Side chain by side chain: a minibinder for glucose-specific EIIA

The surface this binder covered, on the glucose-specific EIIA component of the bacterial PTS system, was a patchwork of short helices, strands and loops, with leucine, isoleucine and phenylalanine side chains lying near several acidic ones. The 82-residue minibinder met it mainly through its first and fourth helices.

The target sequence: MFSKLFKTPGDVLASPAEGKTIDISEVPDPTFSEGILGKGIAIIPTGNTVYSPCDGTIDLMFDTGHAVNIISDTGAEILIHIGLETVSLKGKHFKTFMNSGDKVKKGDKLIEFERQAIADEGFNTVIPMVICNSDAYEEITPEPGKDVVPGDTIITLKKQGA

The starting binder: MKRYELLKLLLKVVDENEDEIVEAYIKLGGTKEVDNFEQVLEAIKEVVPKETFEEIIKKIEELPNLPLVKHFLIRKAKRLMQ

Structure prediction before any mutation:
């Protein structure tokens, strides 16, 4: 039993960013806060880089770099969205380091974003992270209210019937 | 919030008509390699009342930016095809 626990890293998701976690319901955008995209968490960032929360594969790196979708090695479908309405920046203030189809490990750099410049243009910089296939999980346990650095665990997952 | 309202409508339609949408999608030549938003949308068109589809199209036309909506619908459809 201990060996399964130590060798199942996909049962957790790490913070993709330095900052403070908040409950997803606190995000002032119903696309994220109402749960229609799935359960998750959000991070109020203090840094300028998004890192992979898990080992997996980049399913989609959005052309504008404001969001990325990752499929973890254990099957979690994770959307990380940088800021609110930031697709309208059309890639301004974002720089991507990975492409769709690329393999990633937890902690790999994915996107740099100019946090203060985005905020100066009037955008909320909060970073929702949602599990788009939440129905596949018996339990999804976020850790809101926590000061975090990339790599810190912020969501624990329990698959149904696993 | 027009994106939220479109997503909510699309998800409701898909959840209420899963089997019919899969059947229509396959009849339209769709495969498990779901990668075409317009093809999924055409499957929805075959299943829902005309008025419902017209509402979906109106909401799509009101949005300048659809990449999140497109991505999420494609992912939803991929899961149905599994």
């Amino acid at each position: 039993m201990f060996s399964k626990l130590f060798k199942t890293p996909g049962d957790v998701l790490a913070s993709p960013a330095e900052g403070k976690t908040i409950d997803i319901s606190e995000v002032p955008d119903p696309t994220f806060s109402e749960g229609i995209l799935g359960k998750g968490i959000a991070i109020i960032p203090t840094g300028n880089t998004v890192y992979s929360p898990c080992d997996g594969t980049i399913d989609l790196m959005f052309d504008t770099g404001h969001a990325v979708n990752i499929i973890s090695d254990t099957g979690a479908e994770i959307l990380i969205h940088i800021g609110l309405e930031t697709v309208s920046l059309k890639g301004k203030h974002f720089k991507t380091f990975m492409n769709s189809g690329d393999k990633v490990k937890k902690g790999d750099k994915l996107i740099e974003f100019e946090r203060q410049a985005i905020a100066d243009e009037g955008f909320n910089t909060v970073i929702p992270m949602v599990i788009c296939n939440s129905d596949a999980y018996e339990e999804i346990t976020p850790e809101p209210g926590k000061d975090v650095v990339p790599g810190d665990t912020i969501i624990t997952l329990k698959k149904q019937g696993a | 919030m027009k994106r939220y309202e479109l997503l909510k409508l699309l998800l409701k339609v898909v959840d209420e008509n899963e089997d019919e949408i899969v059947e229509a999608y396959i009849k339209l030549g769709g495969t498990k390699e779901v990668d075409n938003f317009e093809q999924v949308l055409e499957a929805i068109k075959e299943v829902v009342p005309k008025e419902t589809f017209e509402e979906i199209i109106k909401k799509i036309e009101e949005l300048p930016n659809l990449p999140l909506v497109k991505h999420f619908l494609i992912r939803k459809a991929k899961r149905l095809m599994q």

Each candidate was made from the best design so far, called the parent, and compared with it. All structures and binding outcomes here were computed predictions, and none was measured.

The first candidate changed Leu68 to Lys in the binder's fourth helix, where the leucine rested against the target's Leu79. It ranked far worse than the parent and could not be placed reliably on the target. A charged amine was probably a poor match for this greasy spot.

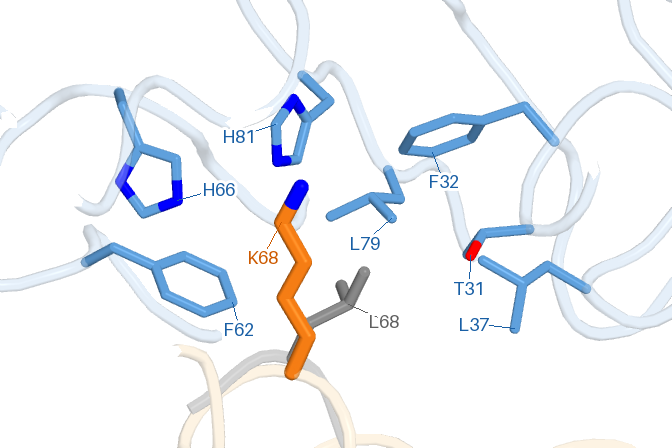
Leu68 to Lys, overlaid on the parent's pose near target Phe32, Leu79 and His81, with the old side chain gray, the new one orange and target residues blue. Throughout, dashed lines are the polar contacts of just the one model drawn; a bond that most other predictions lack is treated as absent in the text.

Next came Tyr4 to Phe and Lys8 to Thr in the first helix. The tyrosine had lain against the target's Pro30, Thr31, Glu34 and Ile36, while the lysine only grazed Ile36. The predicted effect was strongly negative. No dependable binding arrangement emerged, so contacts could not explain the drop, and neither edit could be singled out.

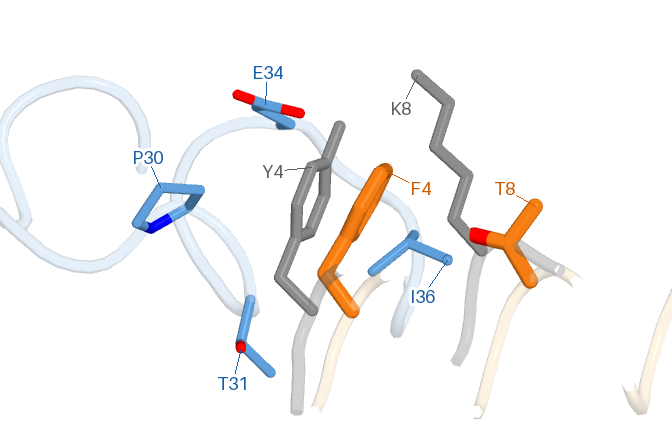
Tyr4 to Phe and Lys8 to Thr, beside target Pro30, Thr31, Glu34 and Ile36.

Another candidate paired Leu41 to Lys with His71 to Phe. Leu41, in the second helix, had no consistent contact with the target. His71, in the fourth, touched target Leu60, Phe62 and Asn69 and hydrogen-bonded to the asparagine. The pair was far inferior by the score, and its placement was uncertain. Phenylalanine cannot make that hydrogen bond, though Lys41 might also have disturbed the binder's fold.

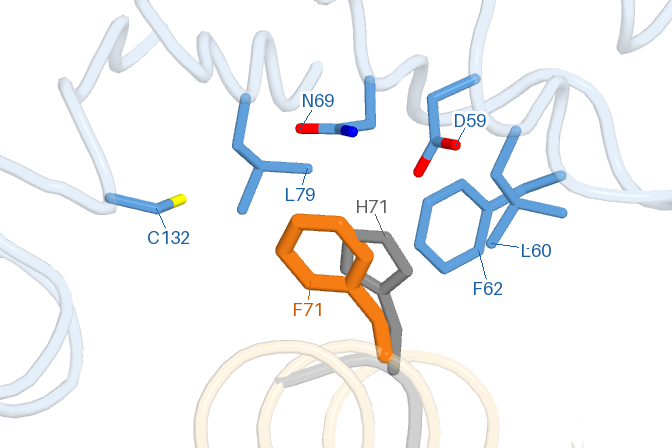
His71 to Phe, near target Leu60, Phe62 and Asn69.

Leu7 to Arg replaced a first-helix side chain that sat against the target's Leu37. This candidate ranked far worse, yielding no trustworthy model of the complex. The likely cost was pushing a large, charged group onto a nonpolar loop.

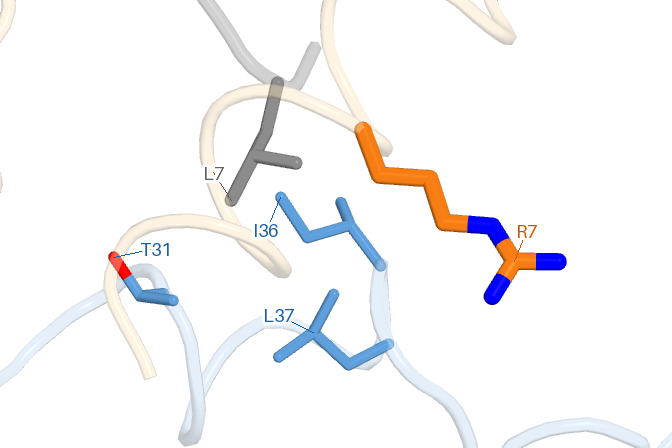
Leu7 to Arg, overlaid on the parent's pose near target Thr31, Ile36 and Leu37.

Arg79 to Tyr altered a fourth-helix residue that formed a salt bridge with the target's Glu77. The predicted effect was negative. The tyrosine found no lasting partner, and the binder's Arg75 lost its bridge to target Asp59 while picking up contacts with Cys132. Binder Arg3 also lost its hydrogen bond to target Thr31. Poorer charge pairing plausibly contributed.

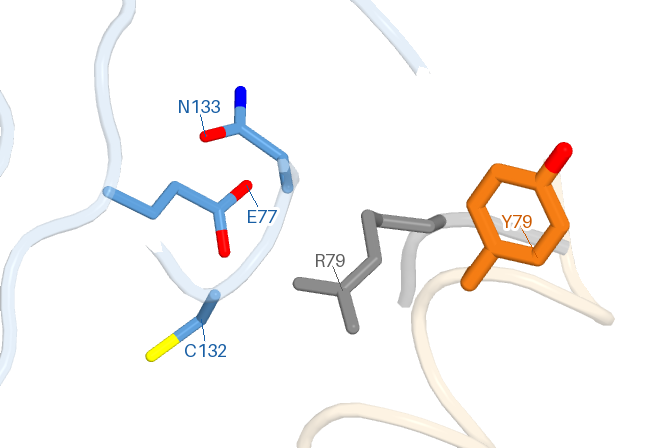
Arg79 to Tyr, with target Glu77, Cys132 and Asn133.

Early in the fourth helix, Pro67 to Asp changed a residue lying against the target's Phe62 and Val87. The candidate ranked better and became the parent. Aspartate kept the contact with Phe62, which alone did not explain the gain. It often suits the first turn of a helix, so it may have helped the binder's local structure.

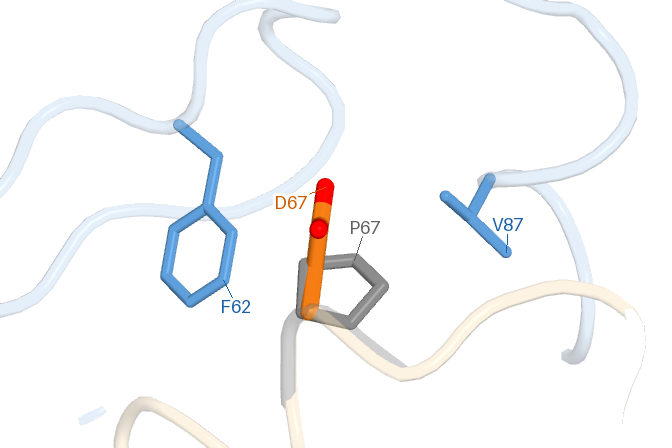
Pro67 to Asp, beside target Phe62 and Val87.

With Asp67 in place, Arg75 to Ala shortened a fourth-helix side chain that formed salt bridges with the target's Asp59 and Glu77. The result was inferior by the score. Alanine hardly reached Glu77, and although the binder's Lys78 now paired with Asp59, that apparently did not make up for the arginine.

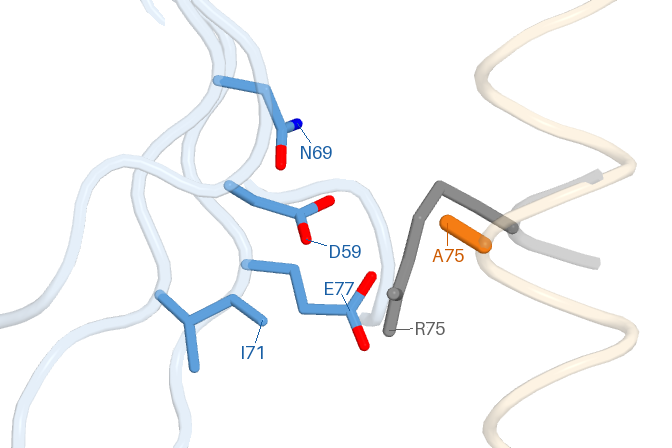
Arg75 to Ala, facing target Asp59 and Glu77.

Asp67 to Leu and Leu68 to Thr were made together, at neighbors that touched the target's Phe62 and Leu79, respectively. The predicted effect was negative and large. Leu67 still met Phe62, but Thr68 made no sustained contact with the target. Both the loss of the aspartate and the smaller, more polar side chain at 68 could have contributed.

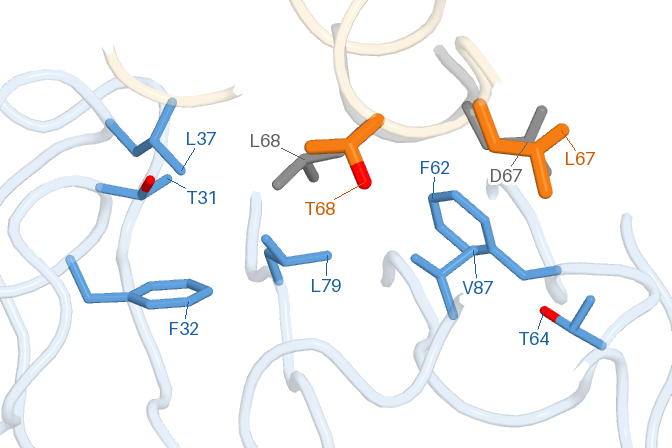
Asp67 to Leu and Leu68 to Thr, among target Phe62, Leu79 and Val87.

Arg75 to Glu reversed the charge of the residue bridging target Asp59 and Glu77. It ranked far worse than the parent. The new carboxylate sat close to both acids, suggesting that repulsion had replaced attraction, which would explain a heavier penalty than alanine's.

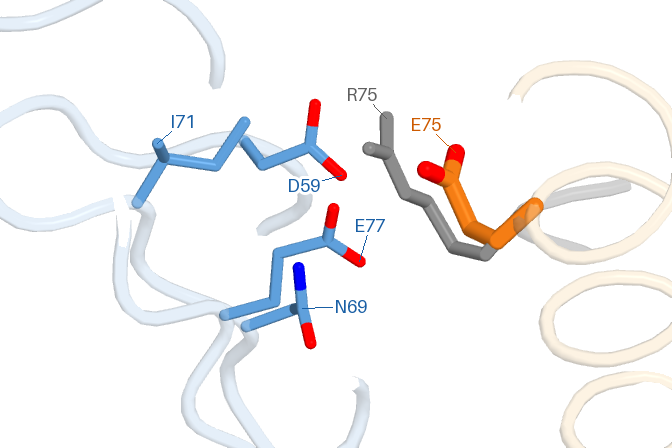
Arg75 to Glu, facing target Asp59 and Glu77.

The next candidate combined Phe72 to Gln with Arg79 to Lys in the fourth helix. Phe72 had contacted target Leu37 and Cys132, while Arg79 paired with target Glu77 and touched Asn133. The predicted effect was about neutral, and the parent was kept. Gln72 still reached Leu37 and Lys79 preserved the salt bridge, although binder Arg75 traded target Asp59 for Cys132. Retaining those contacts at 72 and 79 may have been enough.

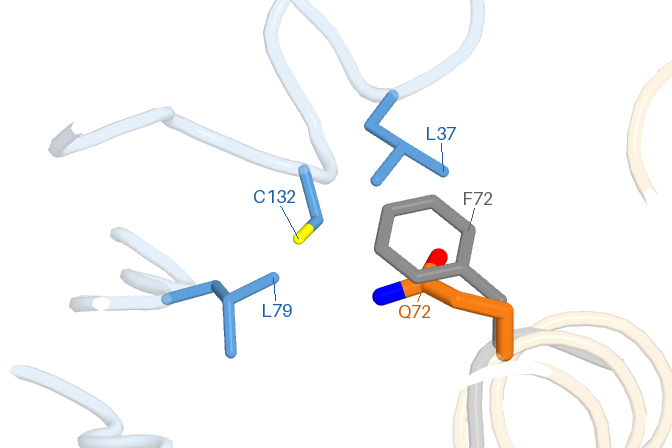
Phe72 to Gln, near target Leu37, Leu79 and Cys132.

His71 to Thr, on its own, replaced the ring that lay against target Leu60 and Phe62 and hydrogen-bonded to Asn69. By the score, this was inferior to the parent. Threonine only brushed those residues and lost the hydrogen bond. Though polar, it was probably too short to do the histidine's job.

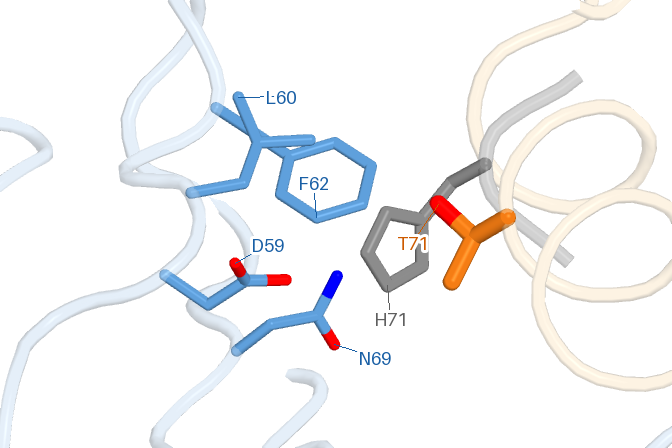
His71 to Thr, near target Leu60, Phe62 and Asn69.

In the first helix, Arg3 to Leu came with Leu11 to Tyr. Arg3 had a salt bridge to the target's Asp29 and a hydrogen bond to its Thr31, and Leu11 leaned on target Ile36. Together the edits ranked far worse. Leu3 touched Thr31 without either polar interaction, while Tyr11 stayed on Ile36. Losing the arginine's bonds was a plausible cause, but neither edit was tested alone.

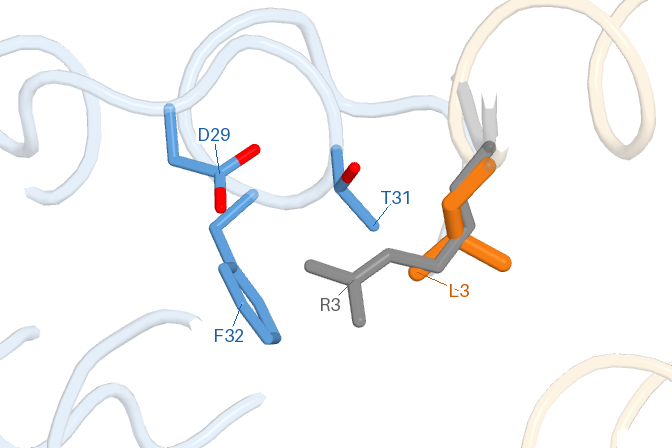
Arg3 to Leu, beside target Asp29, Thr31 and Phe32.

Arg75 to Asp put a short acid in place of the arginine that paired with target Asp59 and Glu77. The predicted effect was strongly negative. Both bridges vanished, and Asp75 lay near Glu77. As with glutamate, like charges probably repelled each other.

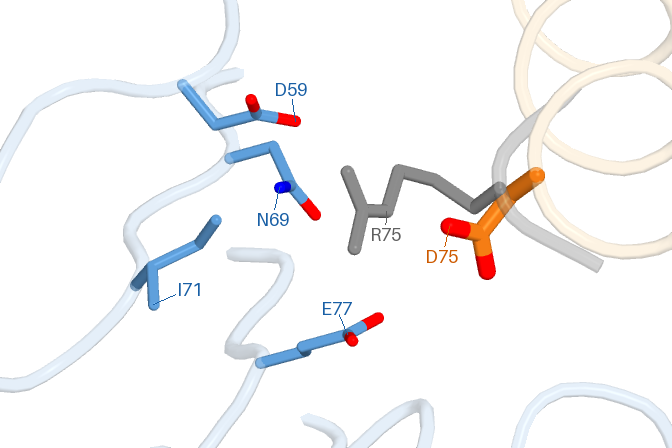
Arg75 to Asp, facing target Asp59 and Glu77.

Leu7 to Lys and Lys8 to Gln followed in the first helix. In this parent, Leu7 nestled against target Ile36 and Leu37, and Lys8 just skimmed Ile36. The candidate was far inferior by the score, with no reliable position on the target. That echoed arginine at position 7 and suggested that positive charge was unwelcome there, though Gln8 may have shared the blame.

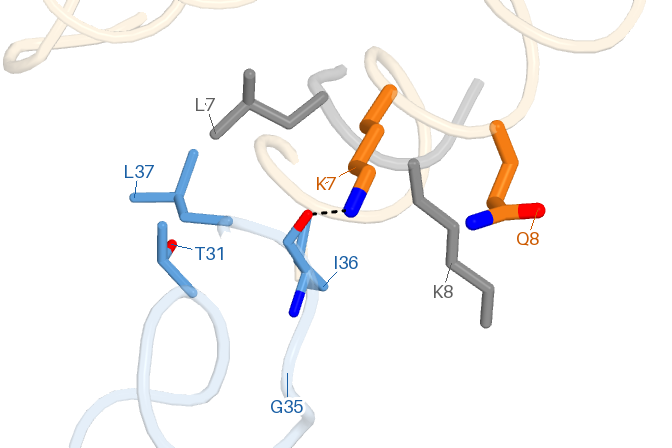
Leu7 to Lys and Lys8 to Gln, near target Ile36 and Leu37.

A turn further along the helix, Leu11 to Lys changed another leucine resting on the target's Ile36. This candidate was superior by the score, so Lys11 joined Asp67 in the parent. Lysine kept the Ile36 contact, perhaps using its hydrocarbon stem while its charged tip stayed in water. Elsewhere, binder Arg3 and Asp67 gained packing against target Thr31 and Val87, while binder Tyr4 and His71 lost it against Thr31 and Leu60. No single shift clearly accounted for the gain.

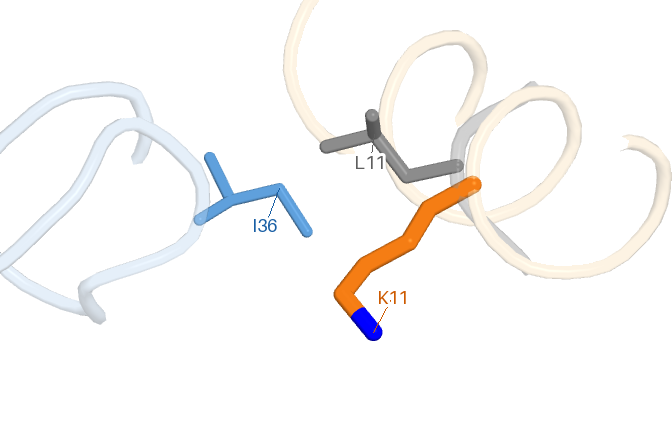
Leu11 to Lys, beside target Ile36.

Phe72 to Val and Arg75 to Lys were then combined. The phenylalanine had touched target Leu37, and the arginine had bridged target Asp59 and Glu77. The pair ranked worse. Both replacements kept those partners, but binder Arg3 lost a salt bridge to target Glu85, and binder Asp67 lost a hydrogen bond to target His66. The smaller side chains may have seated the binder differently, though their effects could not be separated.

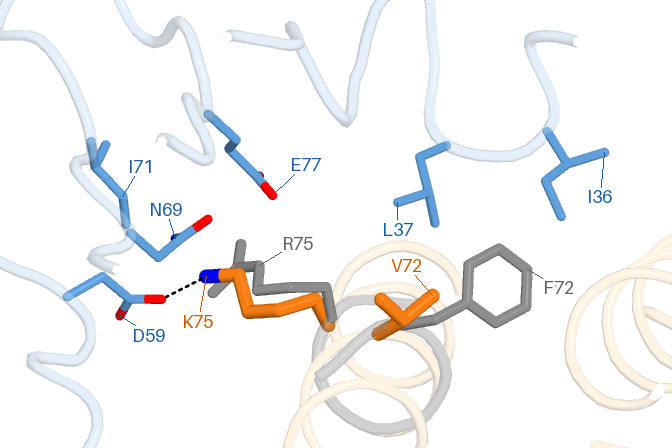
Phe72 to Val and Arg75 to Lys, with target Leu37, Asp59 and Glu77.

At the binder's amino end, Met1 to Ser accompanied Tyr4 to Leu. The methionine had lain on target Pro30, and the tyrosine on Pro30, Glu34 and Ile36. The predicted effect was positive, and both edits were kept. Ser1 made only glancing contact with Pro30 and Thr31, Leu4 retained the tyrosine's partners, and binder Lys8 gained a salt bridge to Glu34. The smaller leucine may have made room for that bridge, but the credit belonged to the pair.

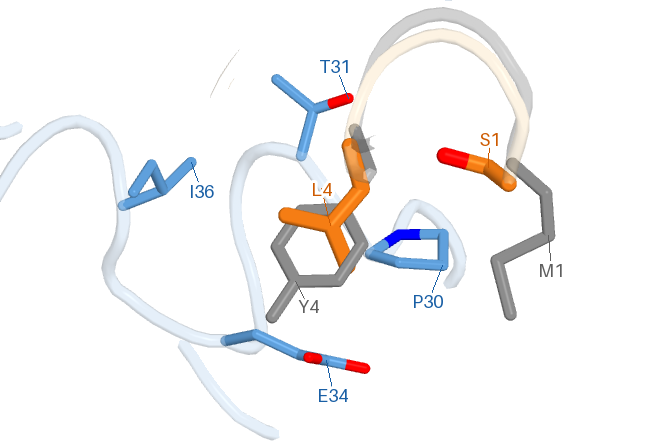
Met1 to Ser and Tyr4 to Leu, beside target Pro30, Thr31, Glu34 and Ile36.

That candidate was the best of the series. Carrying Met1 to Ser, Tyr4 to Leu, Leu11 to Lys and Pro67 to Asp, it ranked far better than the start, and its interface was predicted with confidence.

Its sequence: SKRLELLKLLKKVVDENEDEIVEAYIKLGGTKEVDNFEQVLEAIKEVVPKETFEEIIKKIEELPNLDLVKHFLIRKAKRLMQ

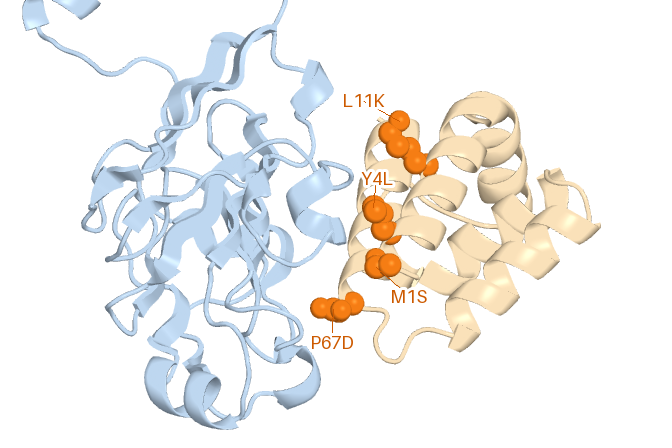
The final complex, with the target pale blue, the binder pale orange and side chains that differ from the start as orange spheres.

Overall, the predictions favored positive side chains opposite the target's acids. The clearest case was binder Arg75, facing target Asp59 and Glu77, supported by arginine or possibly lysine at 79. In the final model, binder Lys78, Arg3 and Lys8 added further salt bridges, though none was tested alone. The predictions also favored leucine at binder positions 7 and 68, which ended up against target Ile36 and against Phe32 and His81, respectively, and histidine at 71, which could both pack and hydrogen-bond to target Asn69.

Around those positions, the preferred binder had aspartate at 67 beside target His66, lysine at 11, and leucine at 4 together with serine at 1. Position 72 accepted glutamine when Lys79 came with it, so a ring there did not appear essential. The choices to avoid, by these predictions, were an acid or alanine at 75, tyrosine at 79, a short side chain at 71, and positive charge at 7 or 68. The same leucine-to-lysine edit ranked far worse at 68 and better at 11, so touching a hydrophobic target residue did not by itself show whether a position could take a charge.